# An antibody Fv against a Galdieria rhodanese domain

An arginine stands out on the face of this target, a rhodanese domain-containing protein from Galdieria. It sits in a helix just beyond a short, cysteine-bearing loop, and it offers a binder both a positive charge to pair with and a long side chain to lie against.

The target sequence: MSVEVVPPKEAQKRVQKEGWKFLDVRTTEEYNQGHPSGSRCIPYMIKEGGEMKPNSSFLSEVRKVFQPSDKILISCQSGRRSSMAAKALKEAGYSQVADVDGGFSKWCSEQLDIEK

The starting Fv: VH: DVQLVESGGGLVQPGGSRKLSCSASGFTFDLAFMHWVRQAPEKGLEWVAYIRPGGSVKYYADTVKGRFTISRDDPKNTLFLQMTSLRSEDTAMYYCVREKIIDDDHLNLFWGQGTTLTVSS VL: DIVMTQATSSVPVTPGESVSISCRSSKSLYKYNMGDQLYWFLQRPGQSPQLLIYRASTRISGVPDRFSGSGSGTAFTLTISRLEAEDVGVYYCMQAKEVPITFGAGTKLELK

Predicted structure:
């Protein structure tokens, strides 16, 4: 199963006009400092003792909010965490998942809509 | 412990083919970005290729594009580099390299011991 | 491609001294909201490279504070204060701002 990778401008269009939901997999601390408009936060990794570790509750938290039939854009800071999260979601039965190329860094550099 | 063990090097004639393997353990291989990096004595370090989790997205240095193919077998925790149309300038130590995410999507790199490919007649 | 230049190929050193290693990039390494995507590696004789510094100036856990990174944009410096014999080897800078990932040619520190 391959994961589609899309540019931030396409991702924003899909969220605004095509019914896609938006998942930010950064830490809640990163999300609260600014995030793509319309995104929800479920961290793929959490910081414990100064180290980034897998969030063992990631999939269970996703299942509470997202249905397997949902169209989901996934983003992180630069694309590493979101590529892992997207693969995990595809393997868990989420069939319509796309990863945002370049993450929030590229989103901001392209001056797309953000919220705090 | 993280281990990356490369194999498949050796002597090959120009124009020949070779497939390198990297056996991985001690981390979740199927979630890792994996790379090949090579080092020739007089050319230093050169990034060759990387492959995303899932294997659908691959990137190559221009010097190897069209001749080398990176691939992965996630059930077997194995990374591959298929090399064709080999040239003398491909002579190098080839390292299998694993990314580990540190803060804010910054990366540590963990390198294997390397396997030596020599392209010579 | 971003060209990484380490102008000095070799520096003879004596334990206890301070030494600086320069690295320049052909293009800014700044990545929006991530800082300068400049990494420093040490390859000791007979070993694989190991990461010392990421984001131009942030030490990896376990790296002694005698290693410090500085600079921004296109010009970067690794400084080793109170150099120890174990610090000899080849130092590489690397950019991870964009593909293809590229390295400097290396600067070798060797005992006089």
């Amino acid at each position: 199963m391959s994961v589609e990778v899309v540019p931030p401008k396409e991702a924003q269009k899909r969220v605004q006009k095509e019914g896609w939901k938006f998942l930010d997999v950064r830490t809640t601390e990163e999300y609260n400092q600014g995030h793509p408009s319309g995104s929800r936060c479920i961290p793929y990794m959490i910081k414990e003792g100064g180290e980034m570790k897998p969030n063992s509750s990631f999939l269970s938290e996703v299942r509470k909010v997202f249905q397997p039939s949902d169209k989901i854009l996934i983003s992180c800071q630069s694309g590493r965490r979101s590529s892992m999260a997207a693969k995990a979601l595809k393997e868990a039965g989420y069939s319509q998942v796309a990863d945002v190329d370049g993450g929030f860094s590229k989103w901001c550099s392209e001056q797309l809509d953000i919220e705090k | 412990d993280v281990q990356l063990v490369e194999s498949g090097g050796g002597l090959v004639q120009p124009g020949g083919s070779r497939k390198l393997s990297c056996s991985a353990s001690g981390f979740t291989f199927d979630l890792a970005f994996m790379h090949w990096v090579r080092q020739a004595p007089e050319k230093g370090l050169e990034w060759v290729a990387y492959i995303r989790p899932g294997g659908s997205v691959k990137y190559y240095a221009d010097t190897v594009k069209g001749r080398f193919t990176i691939s992965r077998d996630d059930p077997k925790n194995t990374l591959f580099l298929q090399m064709t149309s080999l040239r003398s300038e491909d002579t190098a130590m080839y390292y299998c390299v694993r990314e580990k995410i540190i803060d804010d999507d910054h990366l540590n790199l963990f390198w294997g011991q390397g396997t030596t490919l020599t392209v010579s007649s | 491609d971003i060209v990484m230049t380490q102008a000095t190929s070799s520096v003879p050193v004596t334990p206890g001294e301070s030494v600086s290693i320069s690295c320049r990039s052909s293009k800014s390494l700044y990545k929006y909201n991530m800082g300068d995507q400049l990494y420093w590696f040490l390859q000791r004789p007979g070993q694989s490279p190991q990461l010392l510094i990421y984001r131009a100036s942030t030490r990896i856990s376990g790296v002694p504070d005698r290693f410090s990174g500085s600079g921004s944009g296109t010009a970067f410096t690794l400084t080793i204060s109170r150099l120890e014999a174990e610090d000899v080897g080849v130092y590489y800078c690397m950019q991870a701002k964009e593909v293809p990932i590229t390295f400097g040619a290396g600067t070798k520190l060797e005992l006089k």

HC and LC mark the antibody's heavy and light chains, and residues without either label belong to the target. Numbering runs sequentially along each chain rather than by an antibody scheme. All structures and binding outcomes here were computed, and none was measured. Each candidate was made from the best design so far, called the template, and compared with it.

## Around the central arginine

In the starting model that arginine, Arg80, was surrounded by HC Phe33 from CDR-H1 and by HC Glu99, Ile101, Asp105 and Leu107 from CDR-H3.

Versus the template, the first candidate, HC L107F, was predicted to be an equally good binder. The leucine had rested against Arg80, whereas the larger phenylalanine only grazed it. Close packing from this position seemed to matter little, and the template stayed.

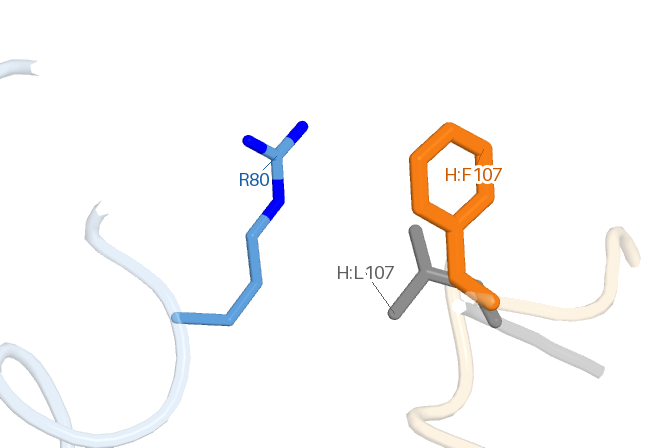
HC L107F beside Arg80, with the old side chain in gray, the new one in orange and target residues in blue, as in every close-up. Here and below, any dashes link polar atoms that lie close in one sampled model; the text follows the consensus of the predictions, so the two can differ.

HC F33W/D103N neither helped nor hurt predicted binding. Tryptophan kept the phenylalanine's packing against Arg80 and Ser83 and added a hydrogen bond to Ser83. In CDR-H3, HC Asp103 had brushed Lys47 and Met52, and the asparagine brushed only Met52. The pair was not kept, but it suggested that HC position 33 had room for a larger aromatic ring.

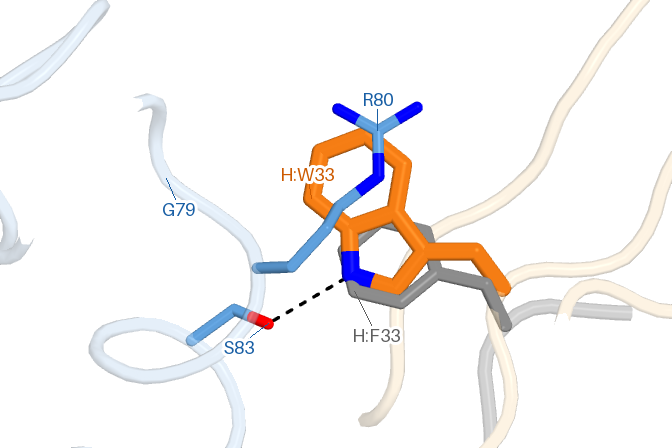
HC F33W with Gly79, Arg80 and Ser83.

The modelled complex with HC E99P bound far less tightly than the template. The glutamate had lain along Arg80 and formed a salt bridge with it, but the proline candidate could not be placed reliably on the target, so its contacts were unknown. Proline removes the charge and also constrains the backbone at the base of CDR-H3, and either effect could have contributed.

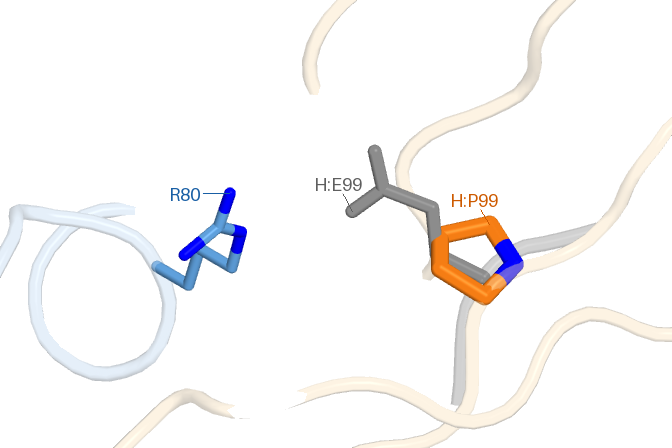
HC E99P with Arg80.

## The helix and the loop before it

HC D30Y, in CDR-H1, produced weaker predicted binding. Further along the Arg80 helix, the aspartate had made a salt bridge and a backbone hydrogen bond with Lys87, although it also sat near the like-charged Glu91. Tyrosine leaned on both residues and hydrogen-bonded to Glu91. The salt bridge was apparently worth more than the added packing and the relief from repulsion.

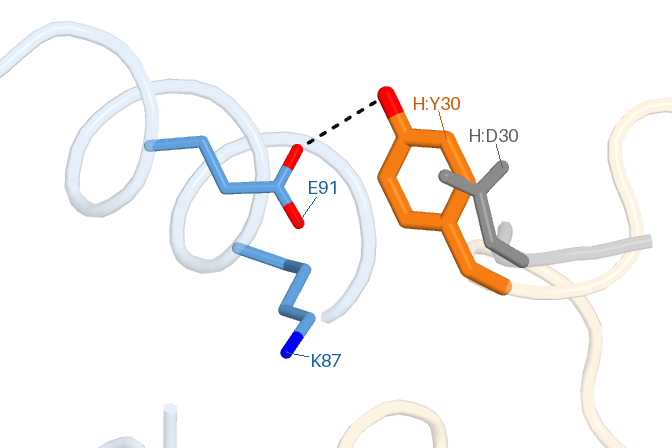
HC D30Y with Lys87 and Glu91.

HC D105G was computed to be about as good a binder as the template. The aspartate had hydrogen-bonded to the backbone of Gln77, Ser78 and Arg81 and to the Ser78 side chain, and had formed a salt bridge with Arg81. Glycine left only faint contact with Ser78 and Arg81. Elsewhere, HC Phe33 reached Gly79, LC Tyr32 traded its hydrogen bond with Ser105 for one to the Gln33 backbone, and LC Met34 left Ser78.

Those shifts do not readily explain why so large a loss cost so little. Buried polar groups must give up their bonds to water, so a rich network may bring only a small net gain. The template kept its aspartate.

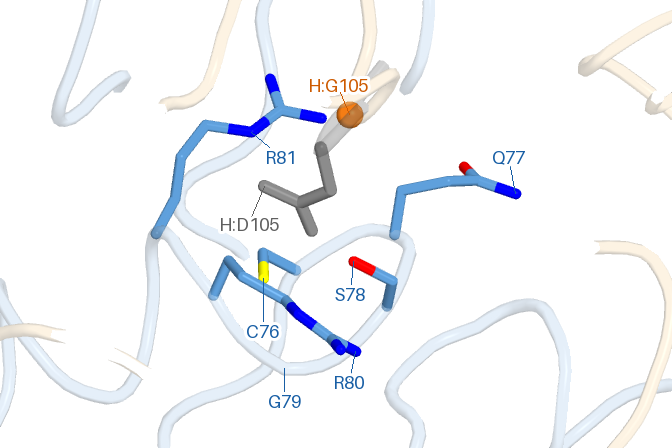
HC D105G with the stretch from Cys76 to Arg81.

## The flanks of the site

HC V57F, in CDR-H2, hurt predicted binding. The valine had only skimmed Val5, near the target's N-terminus, and phenylalanine settled against it. Such a hydrophobic contact would ordinarily look welcome, and the contacts did not account for the decline.

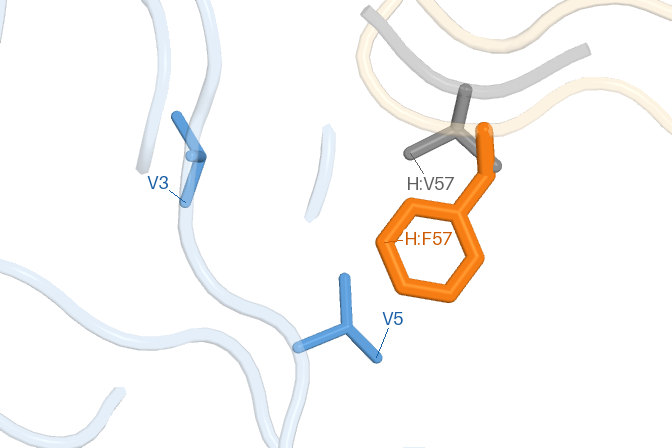
HC V57F with Val3 and Val5.

With HC I102W, in CDR-H3, the complex was expected to bind less tightly than the template. The isoleucine had made slight contact with Met52, while tryptophan lay against Met45 and Met84. Its neighbours shifted too. HC Asp104 moved away from Glu30, met Arg80 and formed a salt bridge with Arg81, and HC Asp105 lost its hydrogen bonds to Ser78. The bulky ring may have forced the loop into a less favorable fit, though the lost bonds alone are a doubtful cause, since glycine had been tolerated at HC position 105.

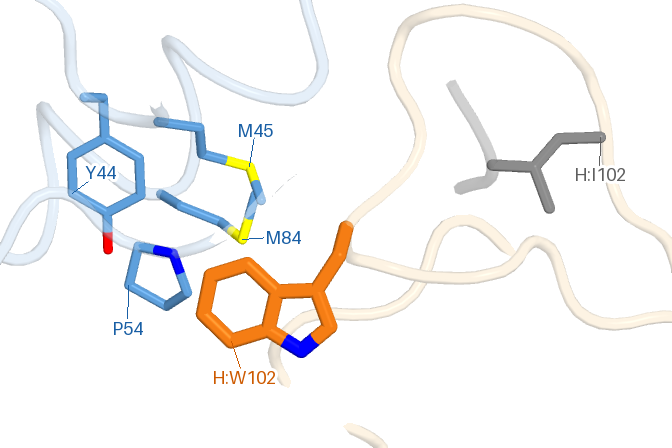
HC I102W with Tyr44, Met45, Pro54 and Met84, the old binder laid onto the new pose.

## Charged side chains in CDR-H2 and CDR-H3

HC S56R/D105E left predicted binding essentially unaltered. HC Ser56 had touched Ser2, and arginine made still less contact there. The longer glutamate kept the Arg81 salt bridge and the Ser78 hydrogen bond, reached Cys76, and bonded to the backbone from Ser78 through Arg81. Backbone amides at the start of a helix are natural partners for a carboxylate, yet the pair brought no advantage and was not kept.

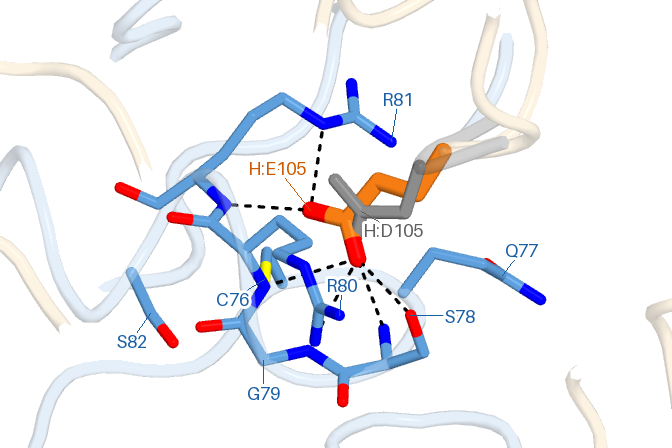
HC D105E with the stretch from Cys76 to Ser82.

Versus the template, HC E99R was predicted to be a far weaker binder. It replaced the salt-bridge partner of Arg80 with another positive charge, and no trustworthy bound arrangement emerged. Repulsion is plausible, but the simplest explanation covering both proline and arginine is the loss of the acid.

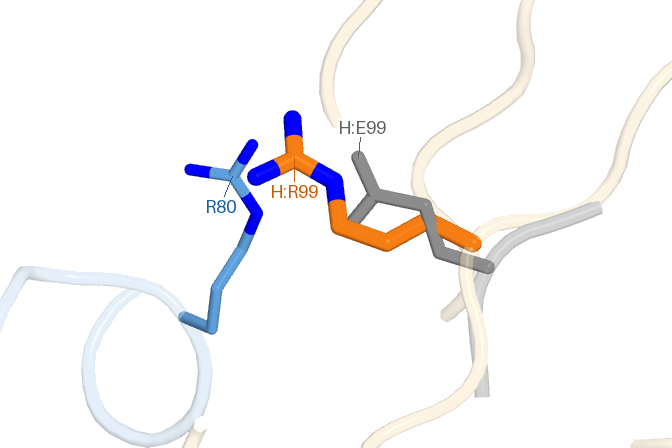
HC E99R with Arg80, the variant laid onto the earlier design's pose.

## CDR-L1 and CDR-H1 on either side of the loop

LC M34Y, in CDR-L1, greatly helped predicted binding. Methionine had contacted Gln77 and Ser78, and tyrosine rested on Gln77 alone, so the local change looked modest. More happened at a distance. HC Phe33 shifted from Ser83 toward Gly79, HC Asp104 came against Glu30 and gained a salt bridge with Lys47, and LC Tyr32 lost its hydrogen bond with Ser105. The rigid ring may have seated the whole Fv more favorably than the flexible methionine did. This candidate became the template.

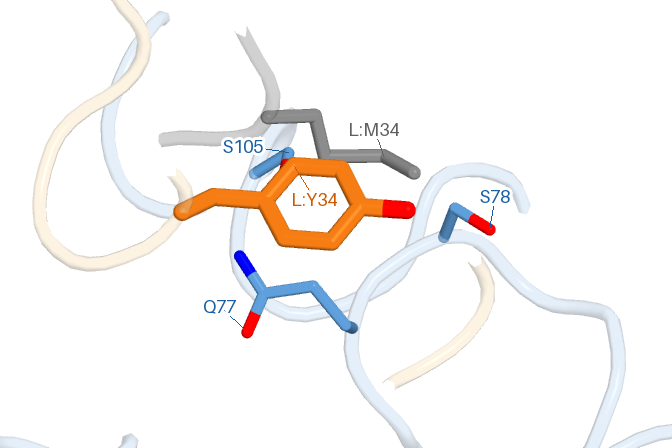
LC M34Y with Gln77, Ser78 and Ser105.

The complex with HC F33L was computed to bind far less tightly than the new template. Phenylalanine had covered Gly79 and Arg80, whereas the leucine candidate found no dependable placement. Leucine is also hydrophobic, but it lacks the broad, flat face that can lie over a glycine and along an arginine, so shape probably mattered.

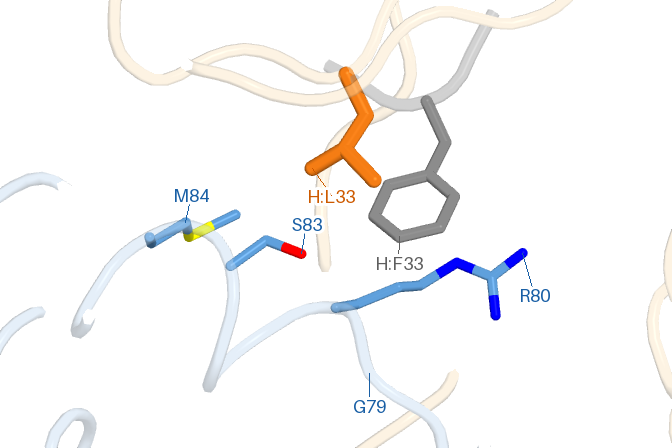
HC F33L with Gly79, Arg80, Ser83 and Met84.

HC D103S/LC Y34M produced much weaker predicted binding. In this template HC Asp103 formed a salt bridge with Lys47, and serine merely brushed Met52. The restored methionine still met Gln77, but HC Phe33 left Gly79 and HC Asp104 lost its salt bridges to Lys47 and Arg81. The result agreed with the earlier gain from tyrosine, although the serine's share could not be separated. LC Tyr34 stayed in the template.

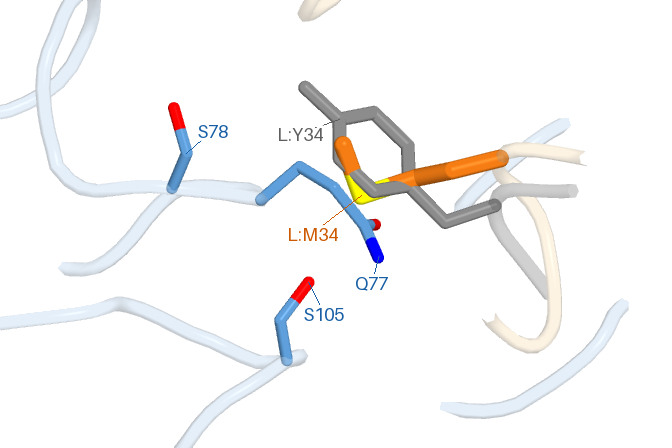
LC Y34M with Gln77, Ser78 and Ser105.

HC F33H was expected to be a far weaker binder than the template. Histidine gave up the phenylalanine's contact with Gly79, lay against Arg80 and Met84, and hydrogen-bonded to Ser83 and the Arg80 backbone. CDR-H2 shifted as well: HC Arg52 moved toward Ser83 and lost Val5 and its salt bridge with Asp101, while HC Tyr59 lost its hydrogen bond to Asp101. Taken with leucine and the earlier tryptophan, this suggested a need for a large, mostly nonpolar ring, which new hydrogen bonds could not replace.

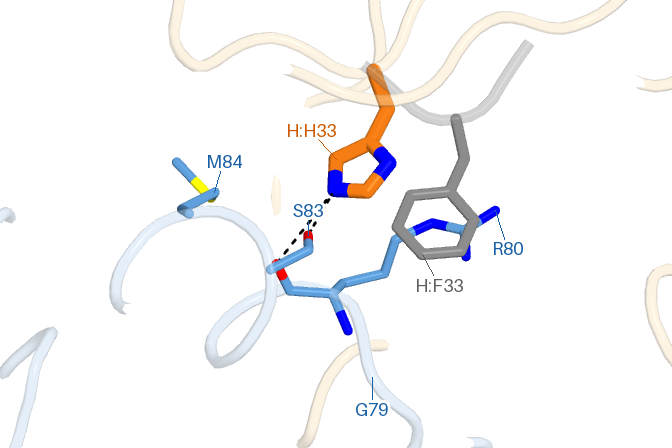
HC F33H with Gly79, Arg80, Ser83 and Met84.

LC K31A, in CDR-L1, helped predicted binding. The lysine had pressed against Ser105 without a charged partner on the target, and alanine made no consistent contact at all. Removing a long, charged side chain may have spared the cost of confining it and stripping away its water, though the contacts did not establish this. The mutation was carried into the template.

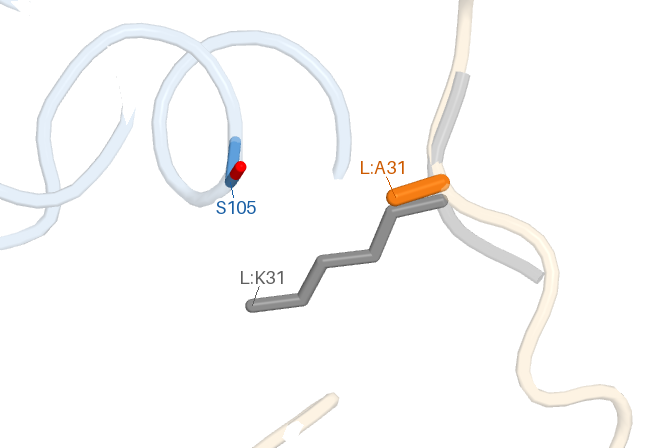
LC K31A with Ser105.

## CDR-H3 and its neighbours

The modelled complex with HC D103W/L107V bound more tightly than the template. Tryptophan gave up the aspartate's salt bridge with Lys47 and spread over Lys47, Gly50, Glu51 and Met52, whose backbone and aliphatic atoms offer a surface suited to a broad ring. Valine drew back from Arg80, where leucine had rested, and HC Asp105 gained a hydrogen bond to the Gly79 backbone. The new tryptophan contact is an appealing explanation, but neither mutation was tried alone. Both entered the template.

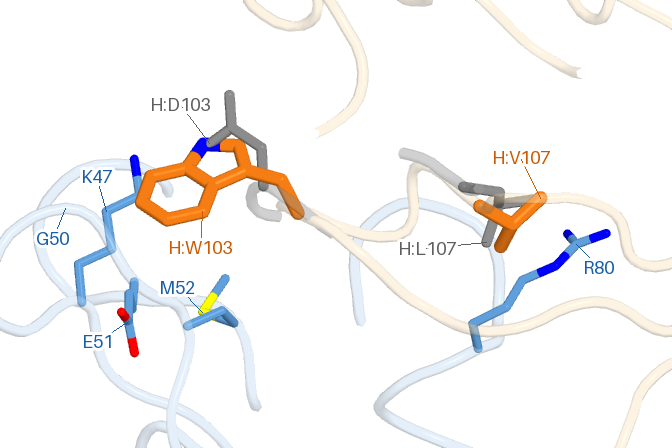
HC D103W/L107V with Lys47, Gly50, Glu51, Met52 and Arg80.

HC F33V/LC N33M produced far weaker predicted binding. Valine lost the ring's contact with Gly79 and scarcely reached Arg80. In CDR-L1, methionine exchanged the asparagine's hydrogen bond to the Gln33 backbone for packing against Glu30 and Gln33. HC Arg52 again lost Val5 and Asp101, and HC Asp105 lost its bond to the Gln77 backbone. The decline fitted the earlier results at HC position 33, but the LC mutation could also have contributed.

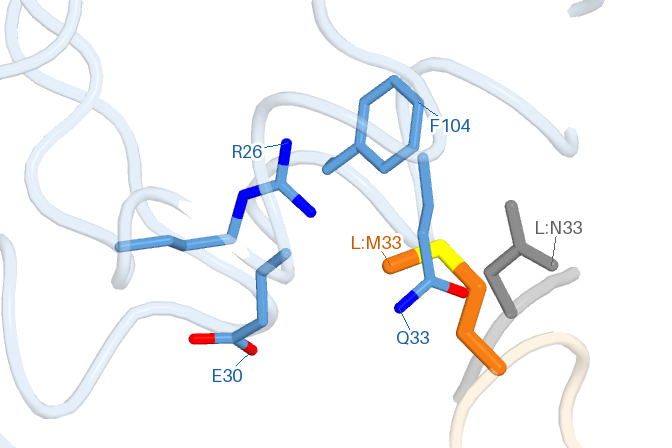
LC N33M with Arg26, Glu30, Gln33 and Phe104.

HC E99R, tried on the current template, was predicted to be a far weaker binder. HC Glu99 still formed its salt bridge with Arg80, and with arginine in its place the Fv again had no reliable bound position. The gains made elsewhere had evidently not made this pairing dispensable.

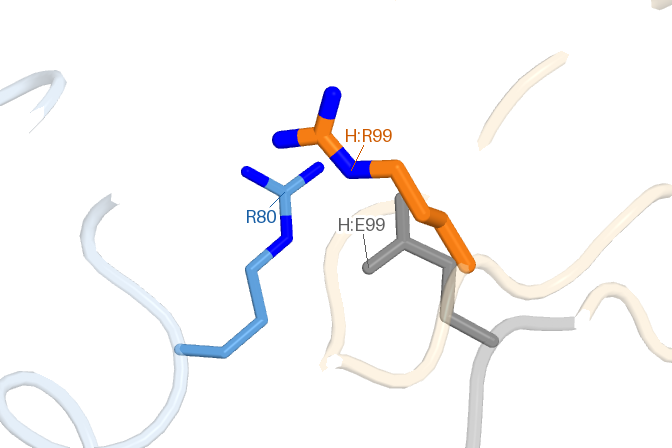
HC E99R with Arg80, the variant laid onto the earlier design's pose.

## What the target wants

The best design carried HC D103W/L107V and LC K31A/M34Y. It was predicted to bind far better than the starting Fv, and its interface was modelled with confidence.

Its sequence: VH: DVQLVESGGGLVQPGGSRKLSCSASGFTFDLAFMHWVRQAPEKGLEWVAYIRPGGSVKYYADTVKGRFTISRDDPKNTLFLQMTSLRSEDTAMYYCVREKIIWDDHVNLFWGQGTTLTVSS VL: DIVMTQATSSVPVTPGESVSISCRSSKSLYAYNYGDQLYWFLQRPGQSPQLLIYRASTRISGVPDRFSGSGSGTAFTLTISRLEAEDVGVYYCMQAKEVPITFGAGTKLELK

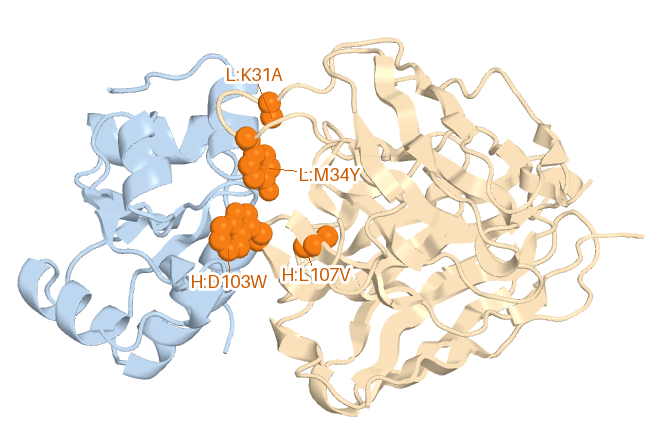
The whole final complex, with the target in pale blue, the binder in pale orange and the side chains that differ from the start as orange spheres.

The predictions favored an interface built around Arg80, with glutamate at HC position 99 to pair with its charge and a large aromatic ring at HC position 33 to cover it and Gly79. They also favored tyrosine at LC position 34 against Gln77, aspartate at HC position 30 facing Lys87, and a small, neutral side chain at LC position 31. Tryptophan at HC position 103, over the patch from Lys47 to Met52, was favored together with valine at HC position 107.

HC Asp105 was richly bonded to the loop, yet its position tolerated change. HC Arg52 and Tyr59 held the acidic patch at Asp99 and Asp101, HC Ile101 lay on the helix, and LC Tyr32 rested against Phe104, Cys108 and Ile114, but none of these was mutated, so their importance remained untested.

The predictions argued against proline or a positive charge at HC position 99, smaller or more polar side chains at HC position 33, and bulky rings at HC positions 30, 57 and 102. Extra contacts often brought no predicted gain, and the most consistent preference was for the acid and the aromatic ring that met Arg80.